# A helical minibinder on a Rhodococcus nucleotidyltransferase domain

The target is a nucleotidyltransferase domain-containing protein from Rhodococcus, possibly just one domain of it. Its binding site is mostly helical, with a stretch of strand alongside, and mixes aromatic, aliphatic and charged side chains. All structures and binding outcomes here come from computation, not measurement.

Target sequence: MPEYIPEREALQKGVSRVAADAAQMRRIRADAKAKRARARVRDPERNRRLRELLIARSEDIAEVTVRYGATDISLFGSLARGDADQDSDIDLLVNLPGSYFDQALAMVELANELTELLGVRVDVSTRYLLAYRSDGGALRRRIECDEIPLTCLDF

Starting binder, 80 residues: SNEEFELLFLKLLFRKVHERFPGHPFRDPSRFDEIFEAMGDEEERKELFNEIMSGFDDLEEFKMTFRETVKELEEEMEEE

Structure prediction before any mutation:
Amino acid sequence: MPEYIPEREALQKGVSRVAADAAQMRRIRADAKAKRARARVRDPERNRRLRELLIARSEDIAEVTVRYGATDISLFGSLARGDADQDSDIDLLVNLPGSYFDQALAMVELANELTELLGVRVDVSTRYLLAYRSDGGALRRRIECDEIPLTCLDF
Amino acid sequence: SNEEFELLFLKLLFRKVHERFPGHPFRDPSRFDEIFEAMGDEEERKELFNEIMSGFDDLEEFKMTFRETVKELEEEMEEE
């Protein structure tokens, strides 16, 4: 008589349903994201103004980033592409010292301090935290394609 | 201790992923308890972190998740 394994069968069905639900939810979120991106209206004046702010405050930014041990600081995202809209943040990519946990804490503290310094929301990411094994590094490569070292902004 | 803060950070991160991203592949809360009972060293904690983060392919989800998790950690540390 074949062995009856009802828990194994139920587990396999449950895993299959969870995987299918997850894929569907990713598609739903991707569709909503694409719709929002198509609805955004670019603001070239804001894009220029934010880049000029970075240039004008470059010494103050350097003083803050040195305290965090931040290196290889680049602008990325919509501001780097010239695609900023009225809601766009300043997105910075940095190297930070320490473990993944040290970097997670420093990333947020640095972003908060730069936001207060500049009066505009700054988001900070690290190159370590952008490594995604599930996509083969595609996100990291996309960001690195657009990045502009902060020292290369029009000084 | 720094290890206690790290473990609290991972718990808050996992909870945020579970609550906010139902499509994220690493969201089963019963798996969280099993992983934490098995965690004995820094490499296992680092691998758990990388597993959780590997489910994000969107920069905004990535940034939001980190910012909110660190804010929650700071609030927990302030409660004494």
């Amino acid at each position: 008589m074949p062995e009856y394994i009802p828990e194994r069968e139920a587990l396999q069905k449950g895993v299959s349903r969870v995987a299918a639900d997850a894929a569907q939810m990713r598609r739903i979120r991707a569709d909503a994201k694409a719709k929002r991106a198509r609805a955004r209206v670019r603001d070239p004046e804001r894009n220029r103004r934010l880049r000029e702010l970075l240039i004008a405050r470059s010494e103050d930014i350097a003083e803050v980033t040195v305290r965090y041990g931040a290196t290889d600081i680049s602008l990325f995202g919509s501001l780097a592409r010239g695609d900023a809209d009225q809601d766009s943040d300043i997105d910075l990519l940095v190297n930070l010292p320490g473990s993944y946990f040290d970097q997670a804490l420093a990333m947020v503290e640095l972003a908060n301090e730069l936001t207060e310094l500049l009066g505009v929301r700054v988001d900070v990411s690290t190159r370590y935290l952008l490594a995604y094994r599930s996509d083969g590094g595609a996100l990291r490569r996309r960001i690195e394609c657009d990045e502009i070292p902060l020292t290369c902004l029009d000084f | 201790s720094n290890e206690e803060f790290e473990l609290l950070f991972l718990k808050l991160l996992f909870r945020k992923v579970h609550e906010r991203f139902p499509g994220h592949p690493f969201r089963d809360p019963s798996r969280f308890d099993e992983i934490f009972e098995a965690m004995g060293d820094e490499e296992e904690r680092k691998e758990l972190f990388n597993e959780i983060m590997s489910g994000f392919d969107d920069l905004e989800e990535f940034k939001m998740t980190f910012r909110e998790t660190v804010k929650e950690l700071e609030e927990e540390m302030e409660e004494e």

Each variant is built on, and compared with, the best design so far, called the incumbent. Replacements are always in the binder.

## Helices 3 and 4 and the center of the site

The first variant is K46E+N50K+K63M. In the binder's helix 3, Lys46 rests on the target's Tyr100 and Tyr128, and Asn50 hydrogen-bonds to Tyr128. In helix 4, Lys63 forms salt bridges with target Asp91 and Asp123. Adding these replacements should make binding about the same, so the incumbent stays. Glu46 takes over the bond to Tyr128, Lys50 lies on target Tyr132, and Met63 trades salt bridges for packing on target Met107, Asp123 and Val124. Gains and losses may cancel.

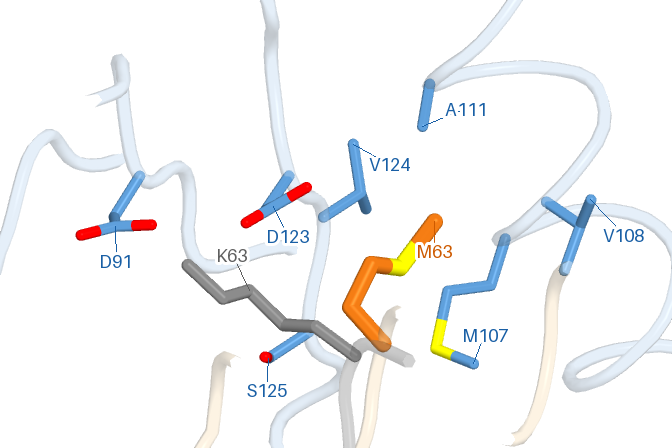
K63M near target Asp91, Met107 and Asp123, with the old side chain gray, the new one orange and target residues blue. Throughout, dashed lines are the polar contacts of just the one model drawn; some don't hold up in repeat predictions, and the text doesn't count them.

In F49M+F56A+F66I, three phenylalanines change. Phe49 of helix 3 touches the target's Tyr100 and Leu129, Phe56 in the following loop has no lasting contact, and Phe66 of helix 4 covers target Met107 and Leu129. The set likely makes a looser binder than the incumbent. No reliable pose emerges; removing three rings at once may cost both interface packing and internal support.

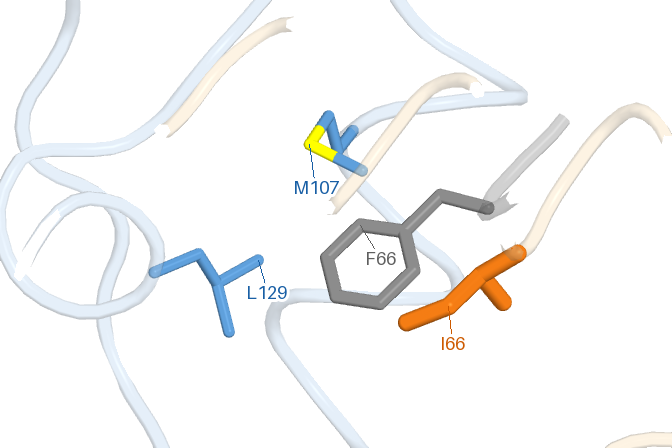
F66I overlaid on the incumbent's pose, beside target Met107 and Leu129.

F5L+E6D+F66H pairs another change over the target's Met107 and Leu129 with two in helix 1. There Phe5 leans on target Phe101, while Glu6 hydrogen-bonds to target Tyr100 and packs against both rings. Introduced together, they give a severely compromised predicted affinity and an uncertain pose. Aspartate may be too short for the bond, or histidine too polar for its surroundings.

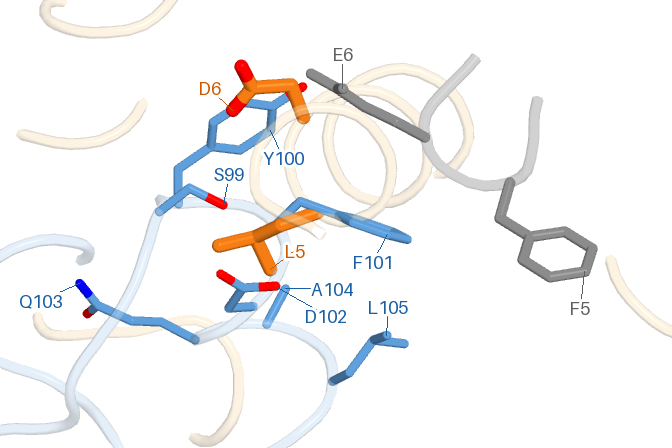
F5L and E6D overlaid on the incumbent's pose, near target Tyr100 and Phe101.

K46E+K63M+E74K revisits Lys46, on the target's tyrosines, and Lys63, at its aspartates. It also changes Glu74 of helix 4, which lies close to the like-charged target Glu109. Adding the three should make binding tighter, and this variant becomes the incumbent. Glu46 bonds to target Tyr128, Met63 rests on target Ser125, and Lys74 forms a salt bridge with Glu109. Turning repulsion into attraction is a plausible cause, although E74K is not tested alone.

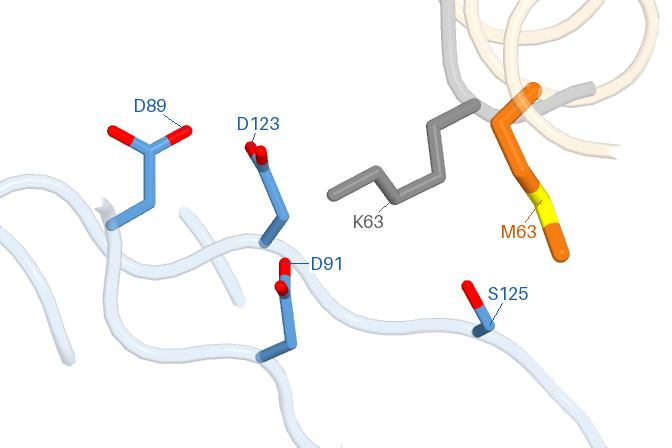
K63M near target Asp91, Asp123 and Ser125.

## The binder's loop and its flanking helices

The next variant is E46I+D57N+V70K. Glu46 bonds to the target's Tyr128, loop residue Asp57 touches target Arg26 and makes a backbone hydrogen bond with Arg133, and Val70 of helix 4 sits on target Leu105 and Val108. The combination likely makes a much looser binder, whose placement cannot be trusted. Isoleucine cannot keep the side-chain hydrogen bond, and lysine would bring a charge onto a hydrophobic surface.

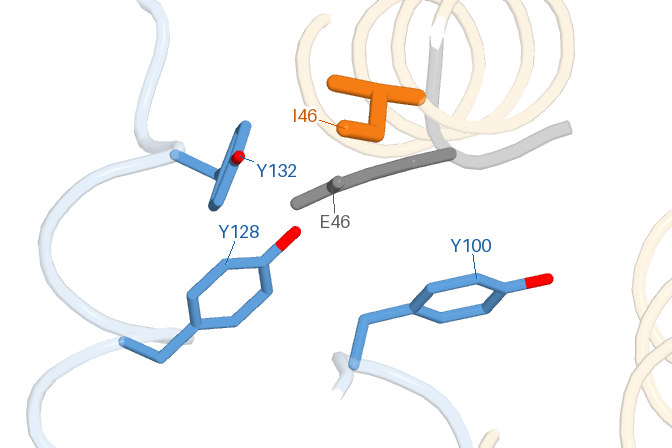
E46I overlaid on the incumbent's pose, among target Tyr100, Tyr128 and Tyr132.

R20M+F62V+M63F alters Arg20 of helix 1, which grazes the target's Arg29, and two neighbors in helix 4: Phe62 on target Leu129 and Met63 on target Ser125. Affinity is predicted to be badly compromised, and no dependable pose results. Valine may leave a gap, while a rigid ring may not fit where flexible methionine does.

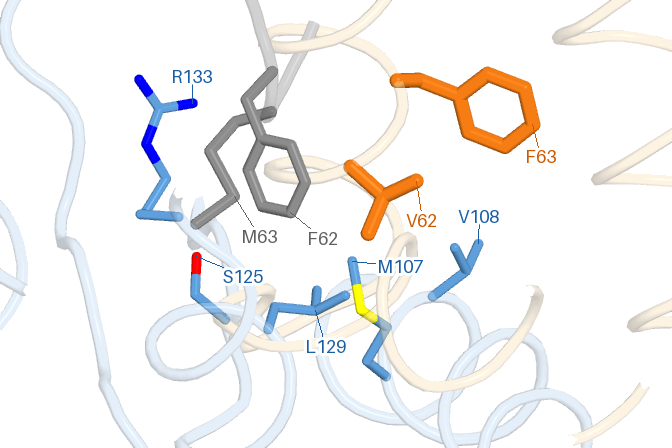
M63F and F62V overlaid on the incumbent's pose, near target Ser125 and Leu129.

In F9K+D58P+L59F, Phe9 of helix 1 starts out against the target's Phe101, loop residue Asp58 brushes target Lys33 and Arg133, and Leu59 of helix 4 meets target Phe76 and Leu139. Adding these replacements should make binding far weaker. The pose is unresolved, but lysine in place of an aromatic contact and proline restricting the loop are both plausible liabilities.

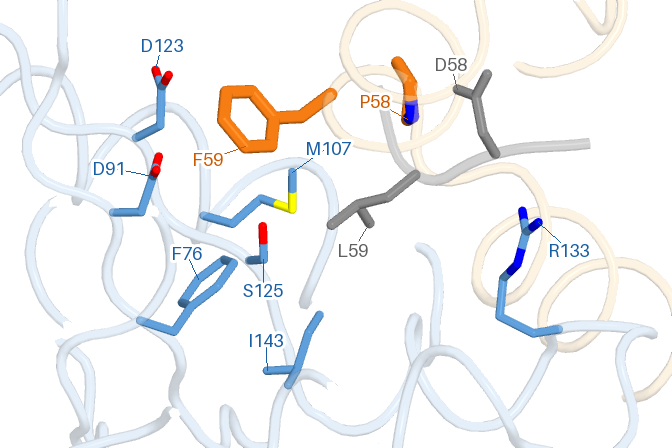
L59F and D58P overlaid on the incumbent's pose, near target Phe76 and Arg133.

## The target's aromatic residues

N2Y+N50K changes Asn2, which only skims the target's Phe101 from the tip of helix 1, and Asn50, which now lies on target Tyr132. The pair likely makes a tighter binder and is carried forward. Tyr2 packs on target Phe101 and Asp102 and hydrogen-bonds to Ser99 and Asp102, while Lys50 stays on Tyr132. The binder's Glu61 and Phe62 lose their contacts with target Arg29 and Leu129, respectively. Tyrosine's ring and hydroxyl offer the clearest explanation, though Lys50 may contribute.

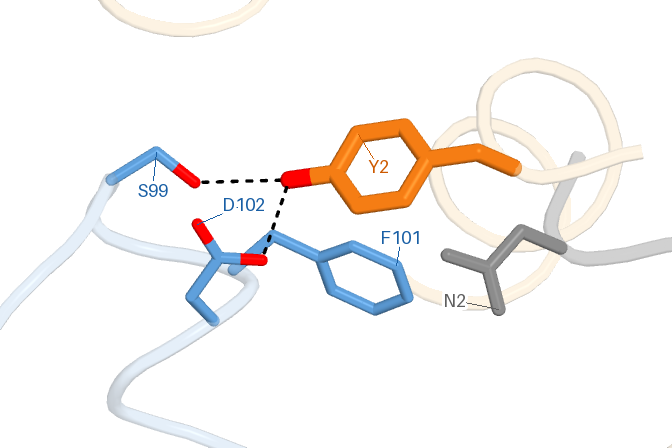
N2Y beside target Ser99, Phe101 and Asp102.

F49M+F56A returns to Phe49, on the target's Tyr100 and Leu129, and Phe56, which now makes a backbone hydrogen bond with target Arg133. Introduced into the incumbent, the pair gives a greatly compromised predicted affinity, with no settled pose. These two replacements thus do harm without any change at position 66. Phe49 may be needed to span its two partners, or Phe56 to shape the loop.

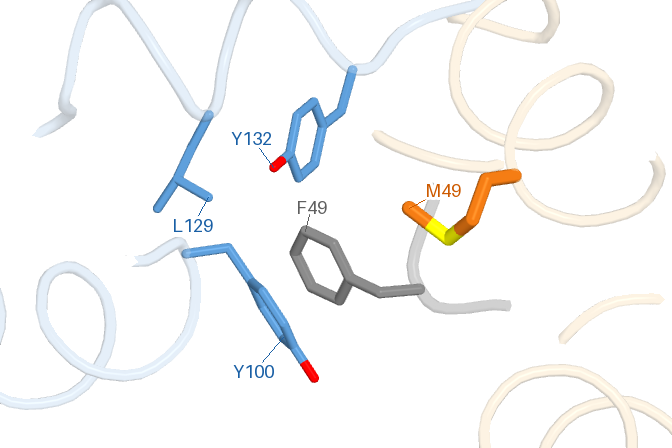
F49M overlaid on the incumbent's pose, among target Tyr100, Leu129 and Tyr132.

F5E+R31E+L59F involves Phe5 on the target's Phe101, Arg31 of helix 2, which has no persistent target contact, and Leu59 on target Phe76 and Leu139. Adding them should make binding tighter, and this is the new incumbent. Glu5 still touches Phe101, Glu31 stays free of the target, and Phe59 reaches target Ser125, Leu130, Arg133 and Leu139. The pose shifts, bringing binder Phe49 onto target Tyr128, Phe62 back onto Leu129, and Asp57 into a backbone bond with Arg133. The larger ring at 59 may fill its pocket better, which would suggest that F9K or D58P caused the earlier loss.

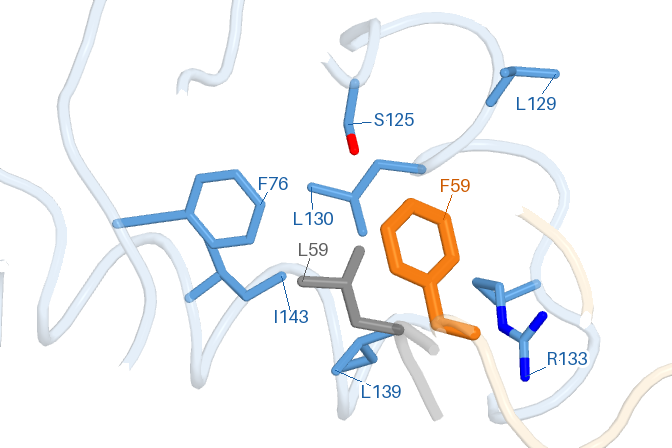
L59F among target Phe76, Ser125, Leu130, Arg133 and Leu139.

E6N changes only Glu6, which hydrogen-bonds to the target's Tyr100 and lies against both Tyr100 and Phe101. It likely makes a far looser binder, with no credible pose. Because the replacement stands alone, the loss can be assigned to this position. Glutamate's reach probably matters, perhaps along with its charge, since the variant containing the shorter aspartate also fares poorly.

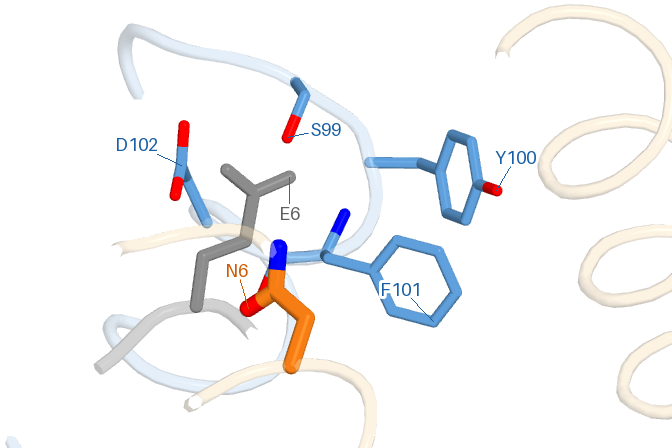
E6N near target Tyr100 and Phe101.

In F9Y+E46D+K71R, Phe9 covers the target's Tyr100 and Phe101, Glu46 bonds to target Tyr128, and Lys71 of helix 4 has no regular partner. Although each replacement is conservative, predicted affinity is sharply compromised and the pose is doubtful. An added hydroxyl may be hard to accommodate at 9, or aspartate may fall short of Tyr128.

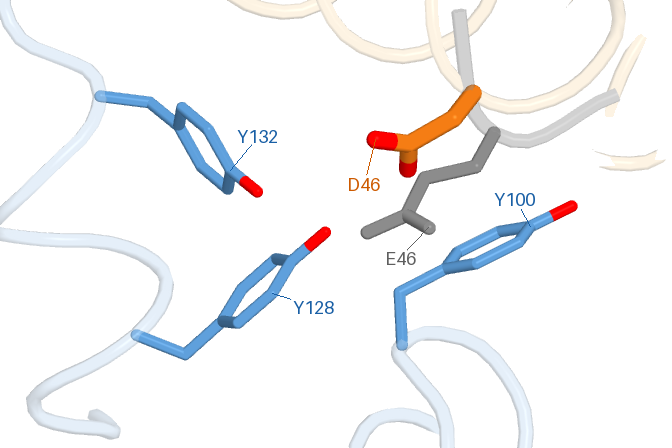
E46D overlaid on the incumbent's pose, near target Tyr100, Tyr128 and Tyr132.

## The target's strand and the surrounding surface

F9L+R67Q changes Phe9, on the target's Tyr100 and Phe101, and Arg67 of helix 4. Arg67 packs on target Asp123 and hydrogen-bonds to the backbone of Val124, but lies near the like-charged target Arg121. Adding the pair should make binding weaker. Gln67 keeps the backbone bond and touches target Val108, while Leu9 retains only Phe101. As the pose shifts, binder Leu10 also leaves Tyr100, and binder Phe21, His24 and Phe26 meet target Ala22, Asp21 and Gly14, respectively. These new contacts apparently fail to repay the losses at Tyr100 and Asp123.

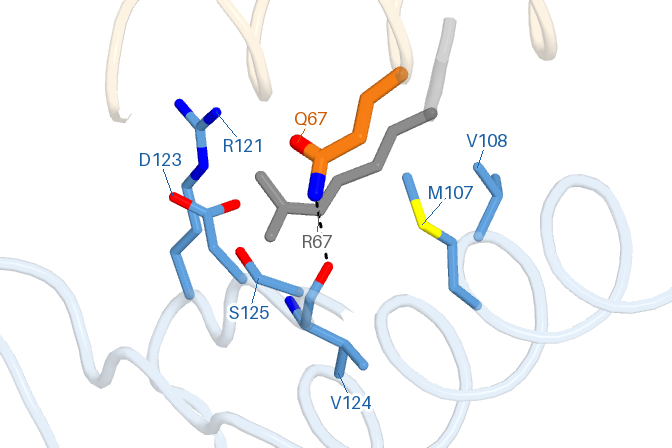
R67Q near target Val108, Arg121, Asp123 and Val124.

Y2N+R45F removes Tyr2, with its contacts to the target's Ser99, Phe101 and Asp102, and replaces Arg45 of helix 3, which is at the fringe of target Tyr100. It likely makes a much looser binder, and no convincing pose is found. The result fits a useful role for Tyr2, but R45F could share the blame.

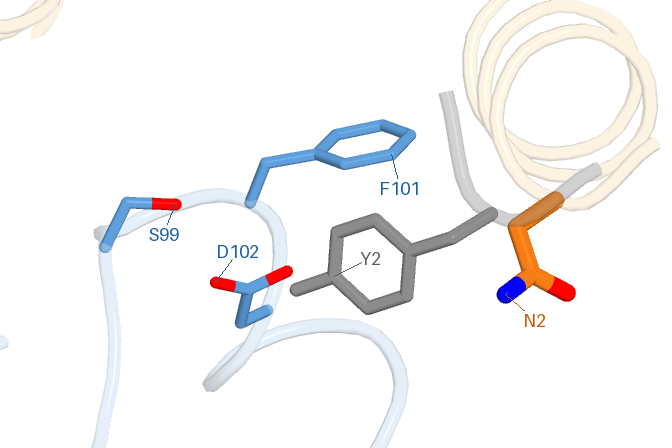
Y2N beside target Ser99, Phe101 and Asp102.

E6Y+D58E+F66W acts on Glu6 at the target's Tyr100, Asp58 just within reach of target Lys33 and Arg133, and Phe66 on target Ala104, Met107 and Leu129. Introduced together, these give a heavily compromised predicted affinity and no well-defined pose. Losing Glu6 may be explanation enough, and tryptophan could also crowd the center.

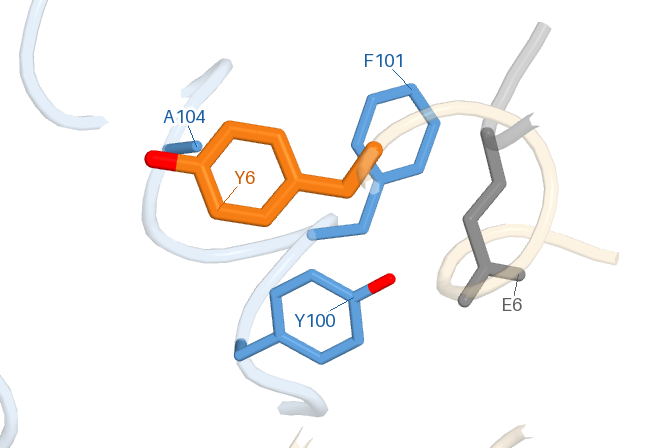
E6Y overlaid on the incumbent's pose, near target Tyr100, Phe101 and Ala104.

In E5L+F56D+E61Q, Glu5 touches the target's Phe101, Phe56 has its backbone bond with target Arg133, and Glu61 of helix 4 is in marginal contact with target Arg29. Adding these should make binding much weaker, leaving the binder's position uncertain. The contacts do not readily explain this, although the ring at 56 may support the loop.

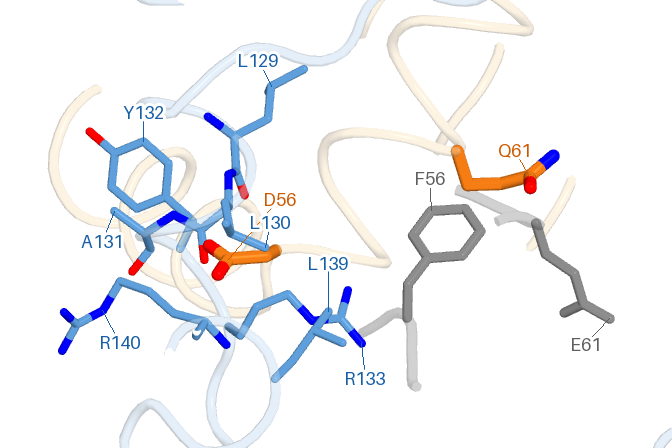
F56D and E61Q overlaid on the incumbent's pose, near target Leu129, Tyr132 and Arg133.

P25D+F56Y+R67N changes Pro25, a loop residue resting on the target's Val18, along with Phe56 at target Arg133 and Arg67 at target Asp123 and Val124. The set likely makes a far looser binder, again without a trustworthy pose. Asparagine may be too short to reach the strand, or either loop may be disturbed.

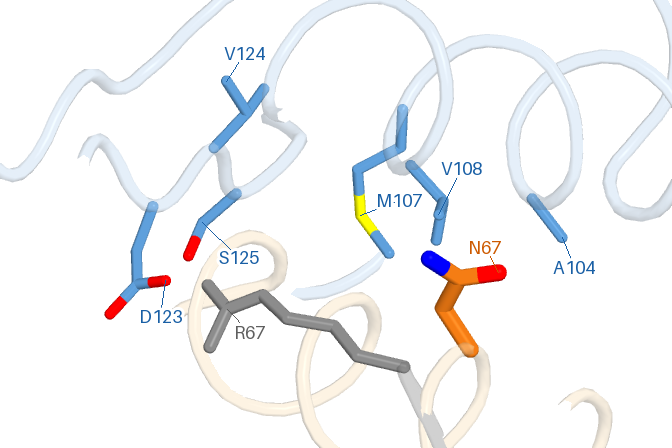
R67N overlaid on the incumbent's pose, near target Asp123, Val124 and Ser125.

F66I alone replaces the ring lying on the target's Ala104, Met107 and Leu129. Introduced into the binder, it gives an improved predicted affinity and is kept. Ile66 holds Met107 and Leu129 but gives up Ala104, and binder Phe49 leaves target Tyr128. Lost contacts do not explain a gain; perhaps a compact hydrophobic side chain lets helix 4 seat better. The earlier loss with F66I may therefore stem from its companions, F49M+F56A.

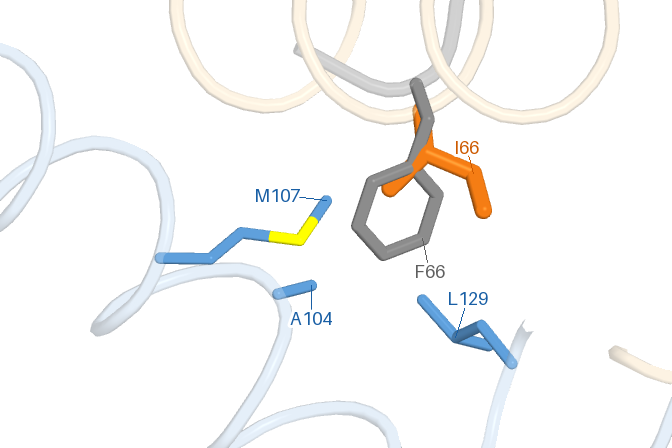
F66I beside target Ala104, Met107 and Leu129.

## The whole interface

The best design carries N2Y+F5E+R31E+K46E+N50K+L59F+K63M+F66I+E74K. It is predicted to bind far better than the starting binder, through a confidently modelled interface.

Final sequence: SYEEEELLFLKLLFRKVHERFPGHPFRDPSEFDEIFEAMGDEEEREELFKEIMSGFDDFEEFMMTIRETVKELKEEMEEE

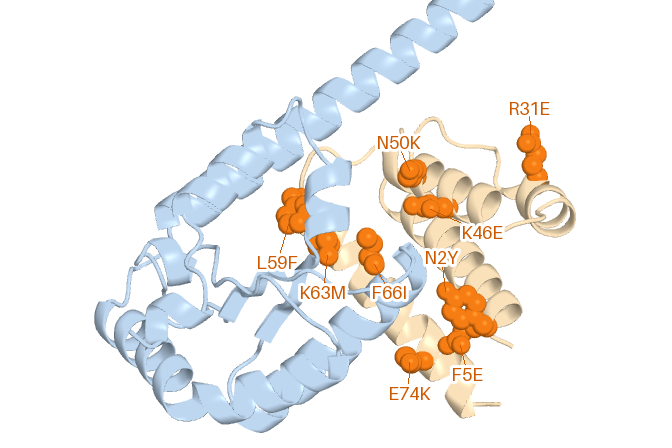
The final complex, with the target pale blue, the binder pale orange and side chains that differ from the start as orange spheres.

The predictions favor a binder that encloses the target's Tyr100 and Phe101, using glutamate at 6 for a hydrogen bond, phenylalanine at 9 and 49 for packing, and tyrosine at 2 to reach target Ser99 and Asp102. Along helix 4 they favor hydrophobic side chains of matched size: phenylalanine at 59 near target Leu130 and Leu139, phenylalanine at 62 and isoleucine at 66 on Leu129, methionine at 63 on Met107, and valine at 70 on Leu105 and Val108. Around the rim, they favor long polar side chains: glutamate at 46 for the target's Tyr128, arginine at 67 for its strand, and lysine at 74 opposite its Glu109.

They argue against shortening those polar side chains, placing lysine at 9 or 70, or replacing phenylalanine at 49 and 56. Only the effects of E6N and F66I are isolated; the other preferences are inferred from combinations and modelled contacts.